A helical minibinder for a bacterial FeS cluster biogenesis domain-containing protein

The binder covers a mixed surface on a bacterial FeS cluster biogenesis domain-containing protein. A helix with charged side chains lies beside strands bearing aromatic residues, a loop leads from an aspartate through a leucine and a methionine into a run of glycines, and two further loops carry cysteines.

Target sequence: MIQVTPAATREVFRLKSKQKSANALFRVRVQPGGCCGLYYQMTFDQALQPDDVVYKCGEIQVVIDTQSLSQLEGLTLDYSEDLMGGGFRFNNPNAAQTCGCSHSFVARV

Starting binder sequence: SEERRIRREIRRLFRRLRRLMRRMAAKAPLSPAQRRFLERVIREMPHDEQSQYEVHNMLRMLKEHLPDDPDFLEAARVHRRIHELFRRLYN

Co-folded model of the target and the binder:
Amino acid sequence: MIQVTPAATREVFRLKSKQKSANALFRVRVQPGGCCGLYYQMTFDQALQPDDVVYKCGEIQVVIDTQSLSQLEGLTLDYSEDLMGGGFRFNNPNAAQTCGCSHSFVARV
Amino acid sequence: SEERRIRREIRRLFRRLRRLMRRMAAKAPLSPAQRRFLERVIREMPHDEQSQYEVHNMLRMLKEHLPDDPDFLEAARVHRRIHELFRRLYN
């Protein structure tokens, strides 16, 4: 189960409204890289892949590829603004350690 | 047009931000993994709104190492301005 806060929901809708396609799909995935070894990536895709899972998180849908499922289970996606601008925050129970940038993490076993 | 002027200003601010981030990358006490990732972000940073979230996260990391550094303070201000300009284009 993935959760998206009201603040993050509003920001994702704002970004989606700027996409060329009204049917753009919001995807979150985990890839190797980043400060700590694993890195979150957010994209707007045009089509589902056969093995994708779609979570309905209130008013938005979040697409997760099969390889990312175990690393994102229980994730809460948040958004906040500060003096440097705005940023998404990933509150992930599967992270043993999160990098200071908050978009990179070390997985629990 | 106003949109064209704003986009030119955003491009100018991105170039300044990249220079500031390079200077900070050179002096911040980063781990090898942190340095490699920051340098990739600096090199590959597109000048669009979606890239702003990744840049914001790198600035948050840099704040932990260089909170009072003049380059960091200027970078924070520049990035906030880019954020505001994108809001004007899309609101």

The binder has 91 residues and meets the target with its second, third and fourth helices. All structures here are predicted, and every binding outcome is computed from them rather than measured. Each design is compared with the parent sequence, the best one up to that point. Substitutions are always in the binder, and residues of the target are marked as such.

The first design is Glu49Arg + Arg60Gln + Lys63Arg, all in helix 3. Glu49 forms a salt bridge with target Arg14, Arg60 rests on target Met84 and hydrogen-bonds to target Ser102, and Lys63 has no lasting contact. As long as these substitutions are included, the binder is predicted to fall far short of the parent sequence. No reliable arrangement of the complex emerges. Charge reversal at position 49 could repel target Arg14, though that change is not tested alone.

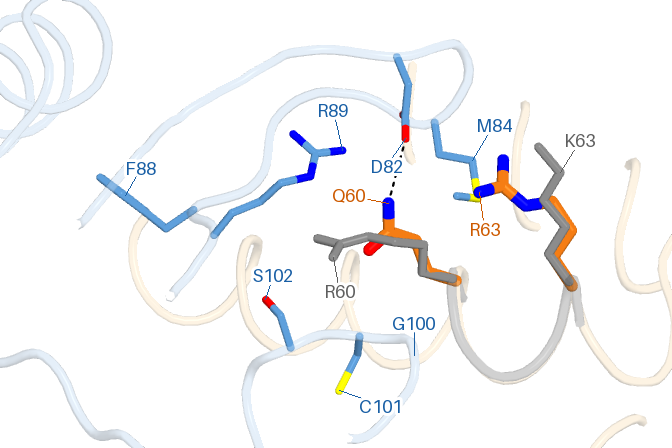
Arg60Gln and Lys63Arg are shown near target Met84, Arg89 and Ser102, with old side chains in gray, new ones in orange and target residues in blue. Dashes in these pictures mark polar contacts in a single prediction; the text follows the consensus of the predictions, so the two can differ.

Next comes Phe37Trp + Glu54Ile + Arg60Lys. Phe37, in helix 2, lies against target Gly34, Cys35 and Tyr39, Glu54 hydrogen-bonds to that tyrosine, and Arg60 reaches target Met84 and Ser102. The combination appears to have little effect on predicted binding. Trp37 adds target Gly33, Ile54 lets go of target Tyr39, and Lys60 keeps only target Met84, so gains and losses may cancel.

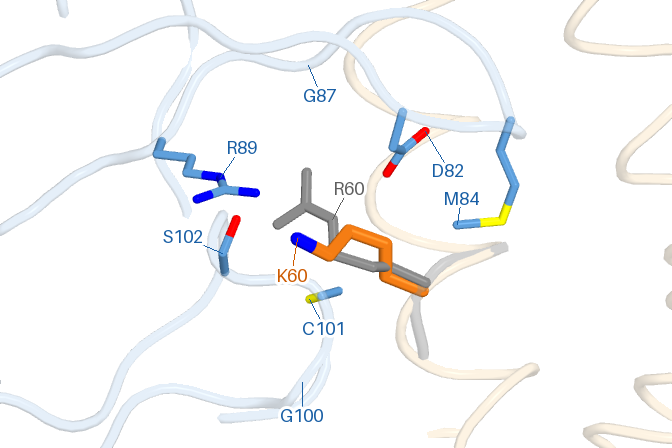
Arg60Lys is shown with target Met84, Arg89 and Ser102.

Phe37Tyr + His83Asn alters the same phenylalanine and a helix 4 histidine that hydrogen-bonds to target Glu81 and touches target Gly85. If the binder undergoes both substitutions, the complex is expected to form less readily. Tyr37 holds no steady contact, and Asn83 only grazes target Met84, Gly85 and Gly86. Either loss could be responsible.

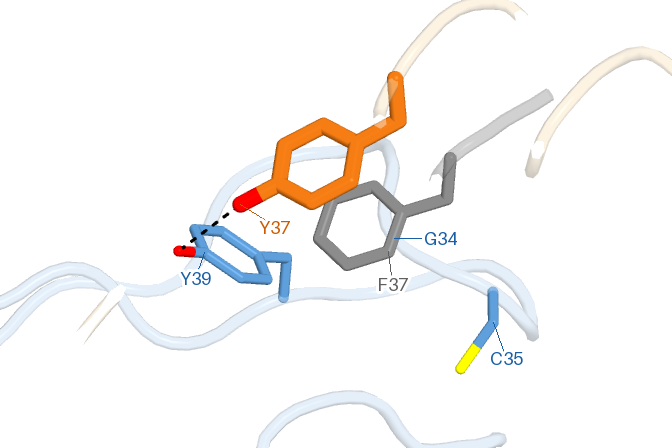
Phe37Tyr is shown with target Gly34, Cys35 and Tyr39.

Arg60Leu + Arg87Met replaces two arginines with hydrophobic residues. Arg60 bonds to target Ser102, while Arg87, in helix 4, forms salt bridges with target Glu11 and Glu81 and a hydrogen bond with target Tyr79. Owing to this pair, the modelled complex weakens. Leu60 sits against target Met84 and Cys101, and Met87 touches only target Arg14. The added hydrophobic surface probably cannot make up for the missing polar bonds.

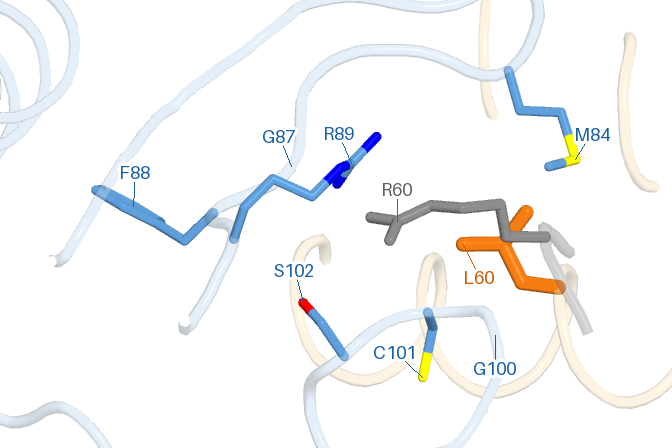
Arg60Leu is shown with target Met84, Cys101 and Ser102.

Tyr53Arg + His56Phe changes neighboring turns of helix 3. Tyr53 hydrogen-bonds to target Glu11 and Arg14 and nestles among target Leu15, Tyr79 and Phe88. His56 bonds to target Asp82 and lies along target Met84 and the glycine run. With both substitutions in place, predicted binding falls sharply, and the binder cannot be placed with confidence. Arginine likely suits the partly hydrophobic site poorly, and phenylalanine offers the aspartate no hydrogen bond.

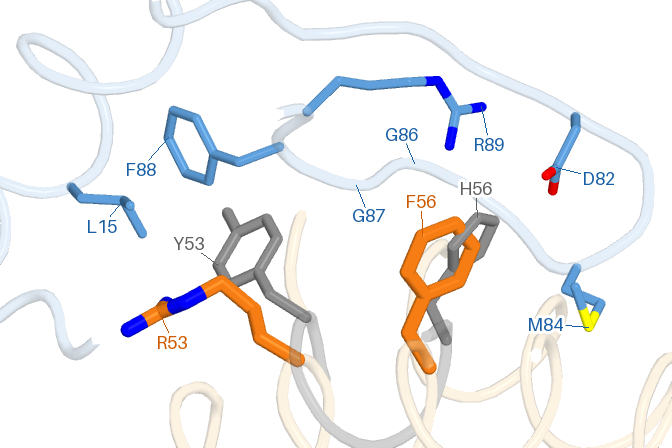
Tyr53Arg and His56Phe are shown with target Leu15, Asp82, Met84 and Phe88.

Tyr53Ile + His83Thr puts branched side chains in place of the ring beside target Leu15 and Phe88 and the ring bonded to target Glu81. As long as it carries these, the binder is expected to underperform the parent sequence. Its position on the target is uncertain, but both residues may be too short to reach the old partners.

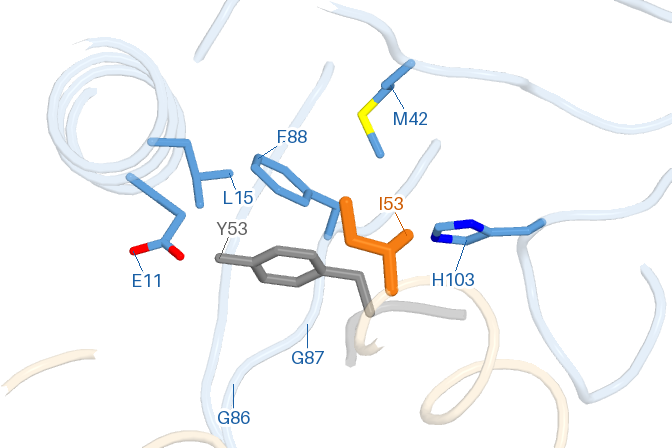
Tyr53Ile is shown with target Glu11, Leu15 and Phe88.

In Asn57Gln + Phe72Tyr + His79Ser, the original asparagine touches target Cys101 and His103, the phenylalanine leans on target Met84, and the histidine bonds to that methionine's backbone. The set appears to impair modelled binding. Gln57 keeps target His103 but loses target Cys101, while Tyr72 and Ser79 scarcely reach the methionine. A looser hold by helix 4 on this loop is a plausible cause.

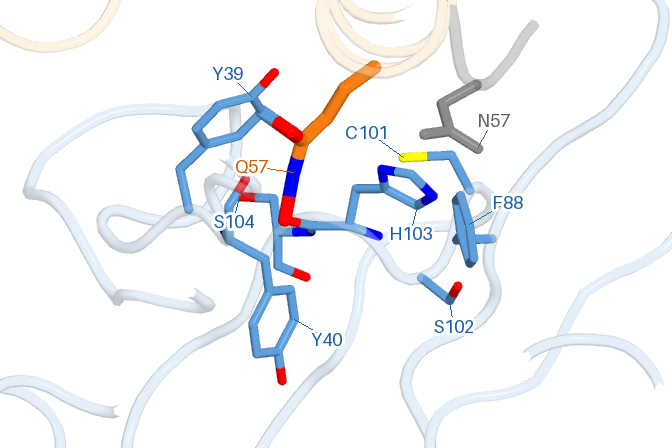
Asn57Gln is shown with target Cys101, Ser102 and His103.

Arg60Gln + His79Arg changes two neighbors of target Met84. Arg60 touches it while sitting near the like charge of target Arg89, and His79 bonds to its backbone. If the binder undergoes these substitutions, the complex is predicted to form more readily, and this design becomes the parent sequence. Arg79 bonds to the backbone of both target Met84 and Gly86, and Gln60 lies against target Met84 and Cys101. Arginine's reach and multiple donors probably suit the exposed backbone, and less repulsion at position 60 may also help, but the effects are not separated.

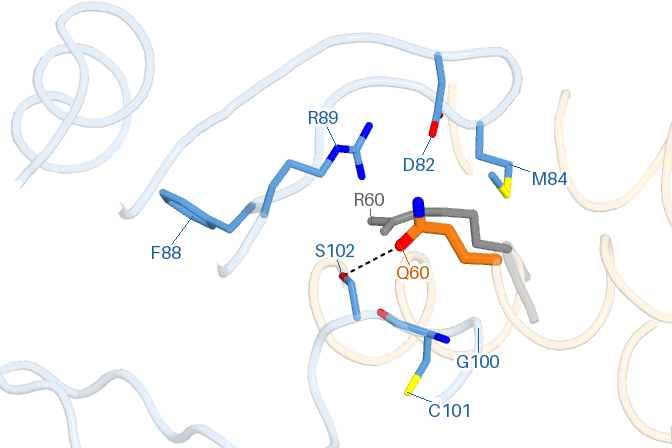
Arg60Gln is shown with target Met84, Arg89 and Cys101.

Glu49Tyr + Arg80Phe follows. In the new parent sequence, Glu49 forms salt bridges with target Arg14 and Lys18, and Arg80, in helix 4, bonds to the backbone of target Asp82 and Met84. Owing to the two substitutions, the predicted complex weakens. Tyr49 bonds to target Glu11 and touches target Arg14 and Leu15, while Phe80 rests on target Met84 and Gly85 without hydrogen bonds. The rings seem to be poor compensation for the lost salt bridges and backbone bonds.

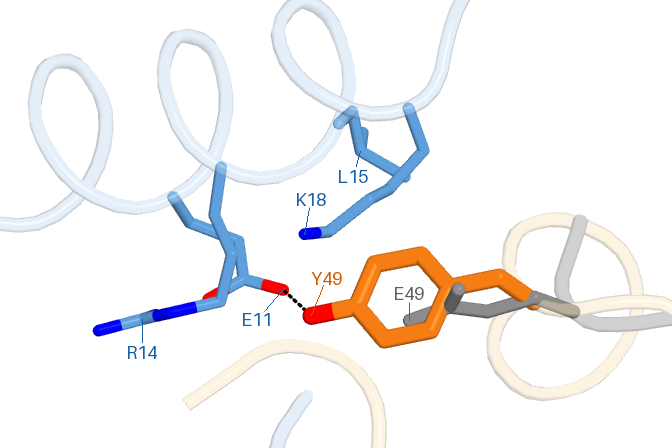
Glu49Tyr is shown with target Glu11, Arg14, Leu15 and Lys18.

His83Tyr, made alone, replaces a histidine that now hydrogen-bonds to target Tyr79. With it in place, computed binding stays about level, and the parent sequence is kept. Tyr83 bonds to target Tyr79 and Glu81 and covers target Gly85 and Gly86. Binder Tyr53 meanwhile loses its bond to target Arg14, which may offset the extra contacts.

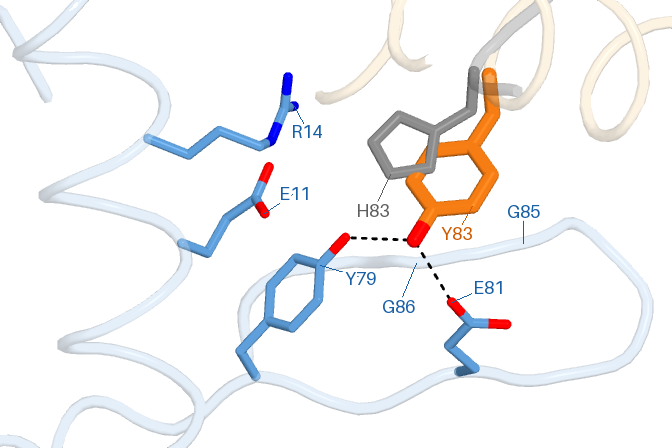
His83Tyr is shown with target Tyr79, Glu81, Gly85 and Gly86.

Tyr53Ile + Ala76Phe removes the tyrosine bonded to target Glu11 and Arg14 and enlarges a helix 4 alanine that fits against target Leu83 and Met84. As long as both are included, the binder is predicted to trail the parent sequence by a wide margin. No dependable pose is found. Isoleucine may leave the tyrosine's site underfilled, and phenylalanine may crowd the loop.

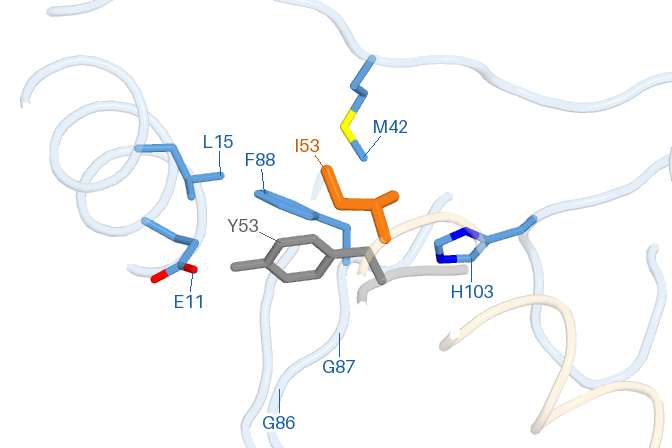
Tyr53Ile is shown with target Glu11, Leu15, Met42 and Phe88.

Glu49Met + Met61Val replaces the glutamate paired with target Arg14 and Lys18 and a helix 3 methionine touching target Cys35. The pair appears to impair predicted binding. Met49 still lies against target Leu15 and Lys18, and Val61 touches target Cys35 and Cys101. Since the packing largely survives, the missing negative charge is the likelier cause.

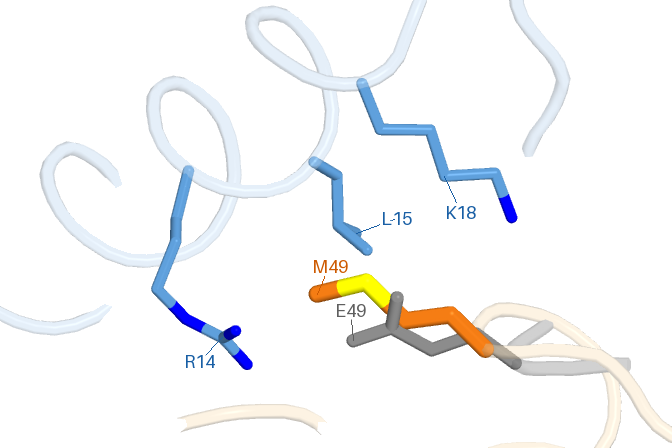
Glu49Met is shown with target Arg14, Leu15 and Lys18.

Gln60Lys puts a positive charge where glutamine touches target Met84 and Cys101. If the binder undergoes this substitution, the complex is expected to form about as readily, so glutamine stays. Lys60 keeps target Met84 and bonds to target Ser102, but sits close to target Arg89. The new bond and the repulsion may balance.

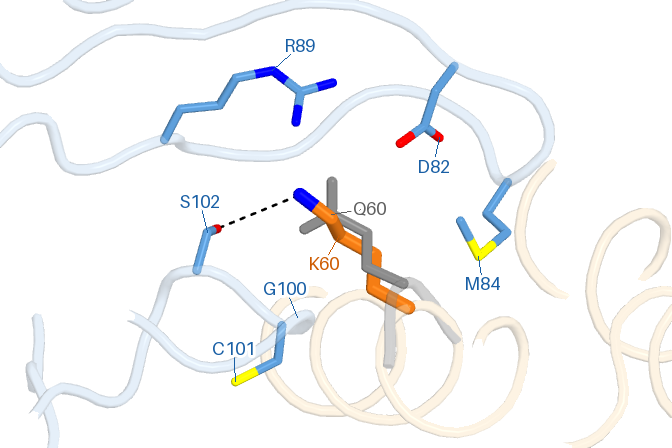
Gln60Lys is shown with target Met84, Arg89 and Ser102.

His56Tyr + Asn57Pro + His83Tyr spans two helices. His56 bonds to target Asp82, Asn57 lies against target Cys101 and His103, and His83 bonds to target Tyr79. Owing to the three together, the modelled complex strengthens, and all pass into the parent sequence. Tyr56 bonds to target Asp82 and Arg89, Pro57 keeps the asparagine's neighbors, and Tyr83 bonds to target Tyr79 and Glu81. Because His83Tyr alone changes little, the gain probably involves at least one of the helix 3 substitutions.

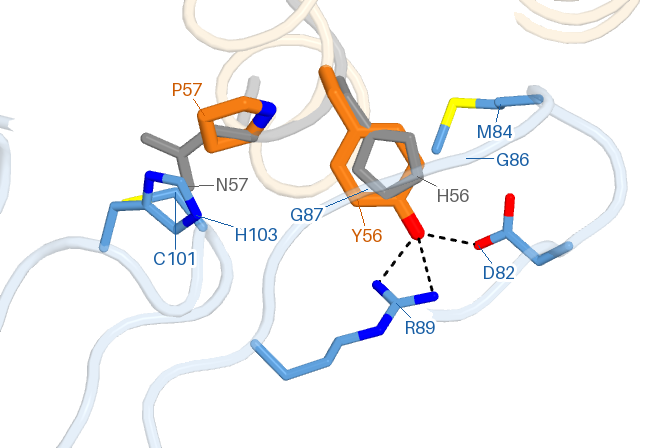
His56Tyr and Asn57Pro are shown with target Asp82, Arg89, Cys101 and His103.

Next is Arg40Tyr + Pro57Glu + Arg80Trp. Arg40, in helix 2, brushes target Tyr39, Pro57 rests on target Cys101 and His103, and Arg80 touches target Leu83 and shares a backbone hydrogen bond with target Met84. With these in place, predicted binding falls steeply. Tyr40 finds no steady partner, and Trp80 merely touches the methionine, although Glu57 gains a bond to target His103. Losing the proline or the hold on the loop may matter, but the contacts do not explain so large a drop.

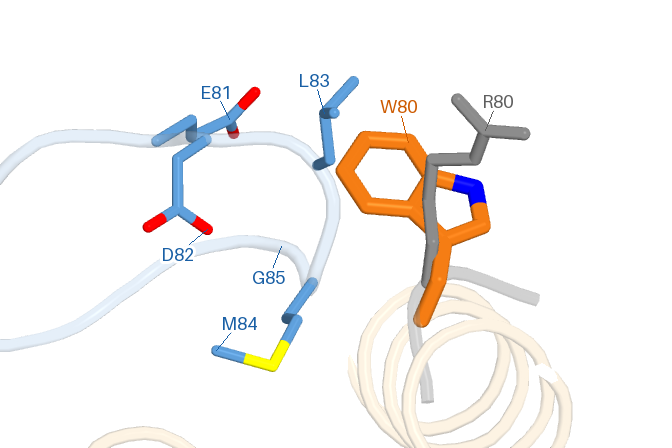
Arg80Trp is shown with target Asp82, Leu83 and Met84.

Tyr56His restores the starting residue where tyrosine bonds to target Asp82 and Arg89. As long as it is included, the binder is predicted to outbind the parent sequence, which it now replaces. His56 keeps target Asp82, Met84 and Gly87 but gives up target Arg89. The smaller ring may let its neighbors settle, as binder Tyr53 gains target Gly86 and binder Ala76 regains target Leu83. This design differs from the one with His83Tyr alone only by Asn57Pro, so the proline contributes in this setting.

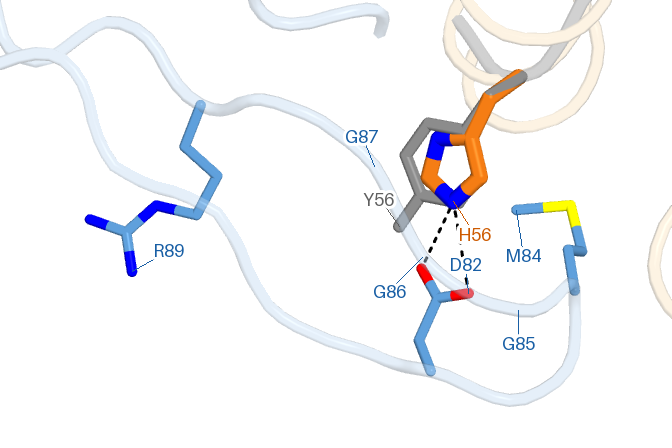
Tyr56His is shown with target Asp82, Met84, Gly87 and Arg89.

Phe37Ser + Arg87Gln removes the ring covering target Gly34, Cys35 and Tyr39 and the charge paired with target Glu11. The combination appears to impair computed binding. Ser37 reaches only target Gly34, and Gln87 just skims target Arg14. Lost packing, the lost salt bridge or both could account for this.

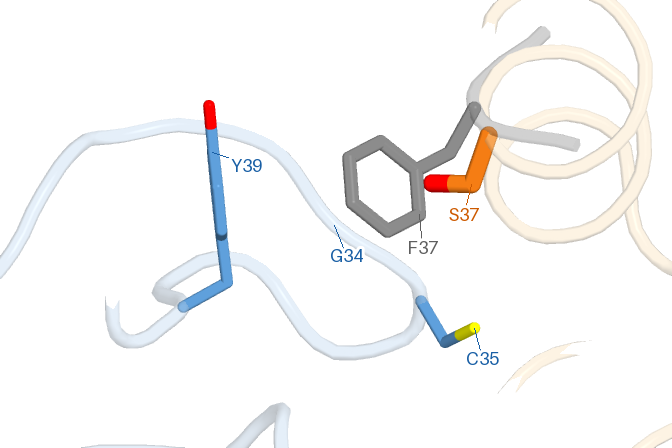
Phe37Ser is shown with target Gly34, Cys35 and Tyr39.

Pro57Asn + Gln60Lys changes the proline against target Cys101 and His103 and a glutamine that now makes only glancing contacts. If the binder undergoes both, the complex is predicted to form less readily. This happens although Asn57 bonds to target His103 and Lys60 to target Ser102. Gln60Lys is neutral in an earlier parent sequence, which points to the loss of proline. The contacts do not show why, though proline might favor a helix shape that fits this surface.

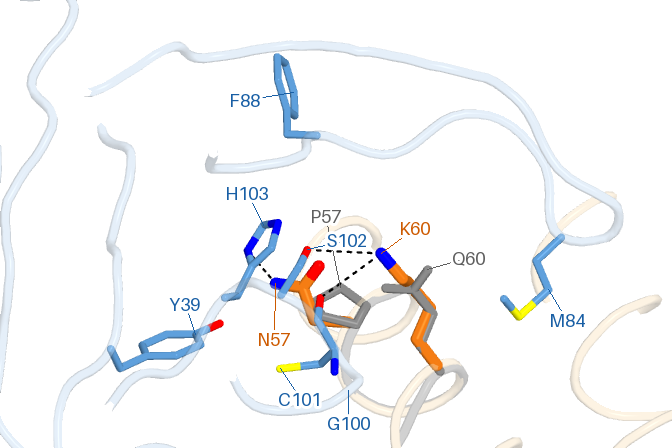
Pro57Asn and Gln60Lys are shown with target Cys101, Ser102 and His103.

Tyr53Asn + Phe72His replaces two aromatic residues with smaller polar ones. Tyr53 now bonds to target Glu11 and Tyr79 amid target Leu15, Gly86, Gly87 and Phe88, and Phe72 leans on target Met84. Owing to this pair, the modelled complex weakens greatly. Asn53 touches only target Met42 and Phe88, and His72 makes no lasting contact. Asparagine is probably too small to fill the tyrosine's site, and the loss beside the methionine may add to the cost.

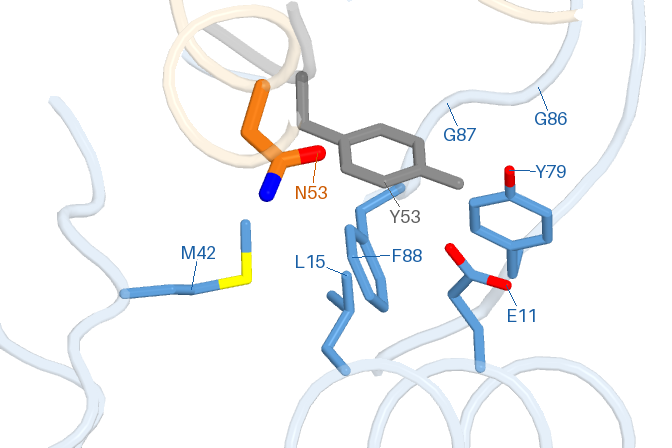
Tyr53Asn is shown with target Glu11, Leu15, Met42, Tyr79 and Phe88.

The best design overall is the one produced by Tyr56His. It carries Asn57Pro + Arg60Gln + His79Arg + His83Tyr relative to the start and is predicted to bind far better, with a confidently modelled interface.

Final binder sequence: SEERRIRREIRRLFRRLRRLMRRMAAKAPLSPAQRRFLERVIREMPHDEQSQYEVHPMLQMLKEHLPDDPDFLEAARVRRRIYELFRRLYN

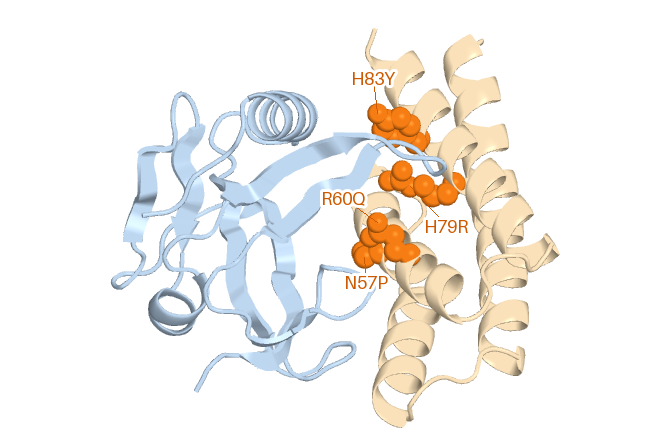
The whole final complex is shown with the target in pale blue, the binder in pale orange and the side chains that differ from the start as orange spheres.

Against this target, the predictions favor a tyrosine at binder position 53, where the ring meets target Leu15 and Phe88 and the hydroxyl can reach target Glu11 and Tyr79. Every design that replaces it fares worse, though each carries a second substitution. They also favor surrounding target Met84 with the binder's hydrophobic Leu59, Phe72 and small Ala76, while Arg79 and Arg80 bond to the nearby target backbone. Histidine is preferred to tyrosine at position 56, and proline to asparagine at 57, and these are the best isolated preferences.

The target's charged helix appears to want opposite charges from the binder, with Glu49 facing target Arg14 and Lys18 and Arg87 facing target Glu11. The patch at target Cys35 and Tyr39 suits phenylalanine, or perhaps tryptophan, at position 37. Position 60 accepts glutamine or lysine, and position 83 histidine or tyrosine. Mostly on the evidence of combined substitutions, the predictions argue against shrinking the interface rings, trading salt bridges or backbone bonds for hydrophobic bulk, and assuming that an extra hydrogen bond makes a better design.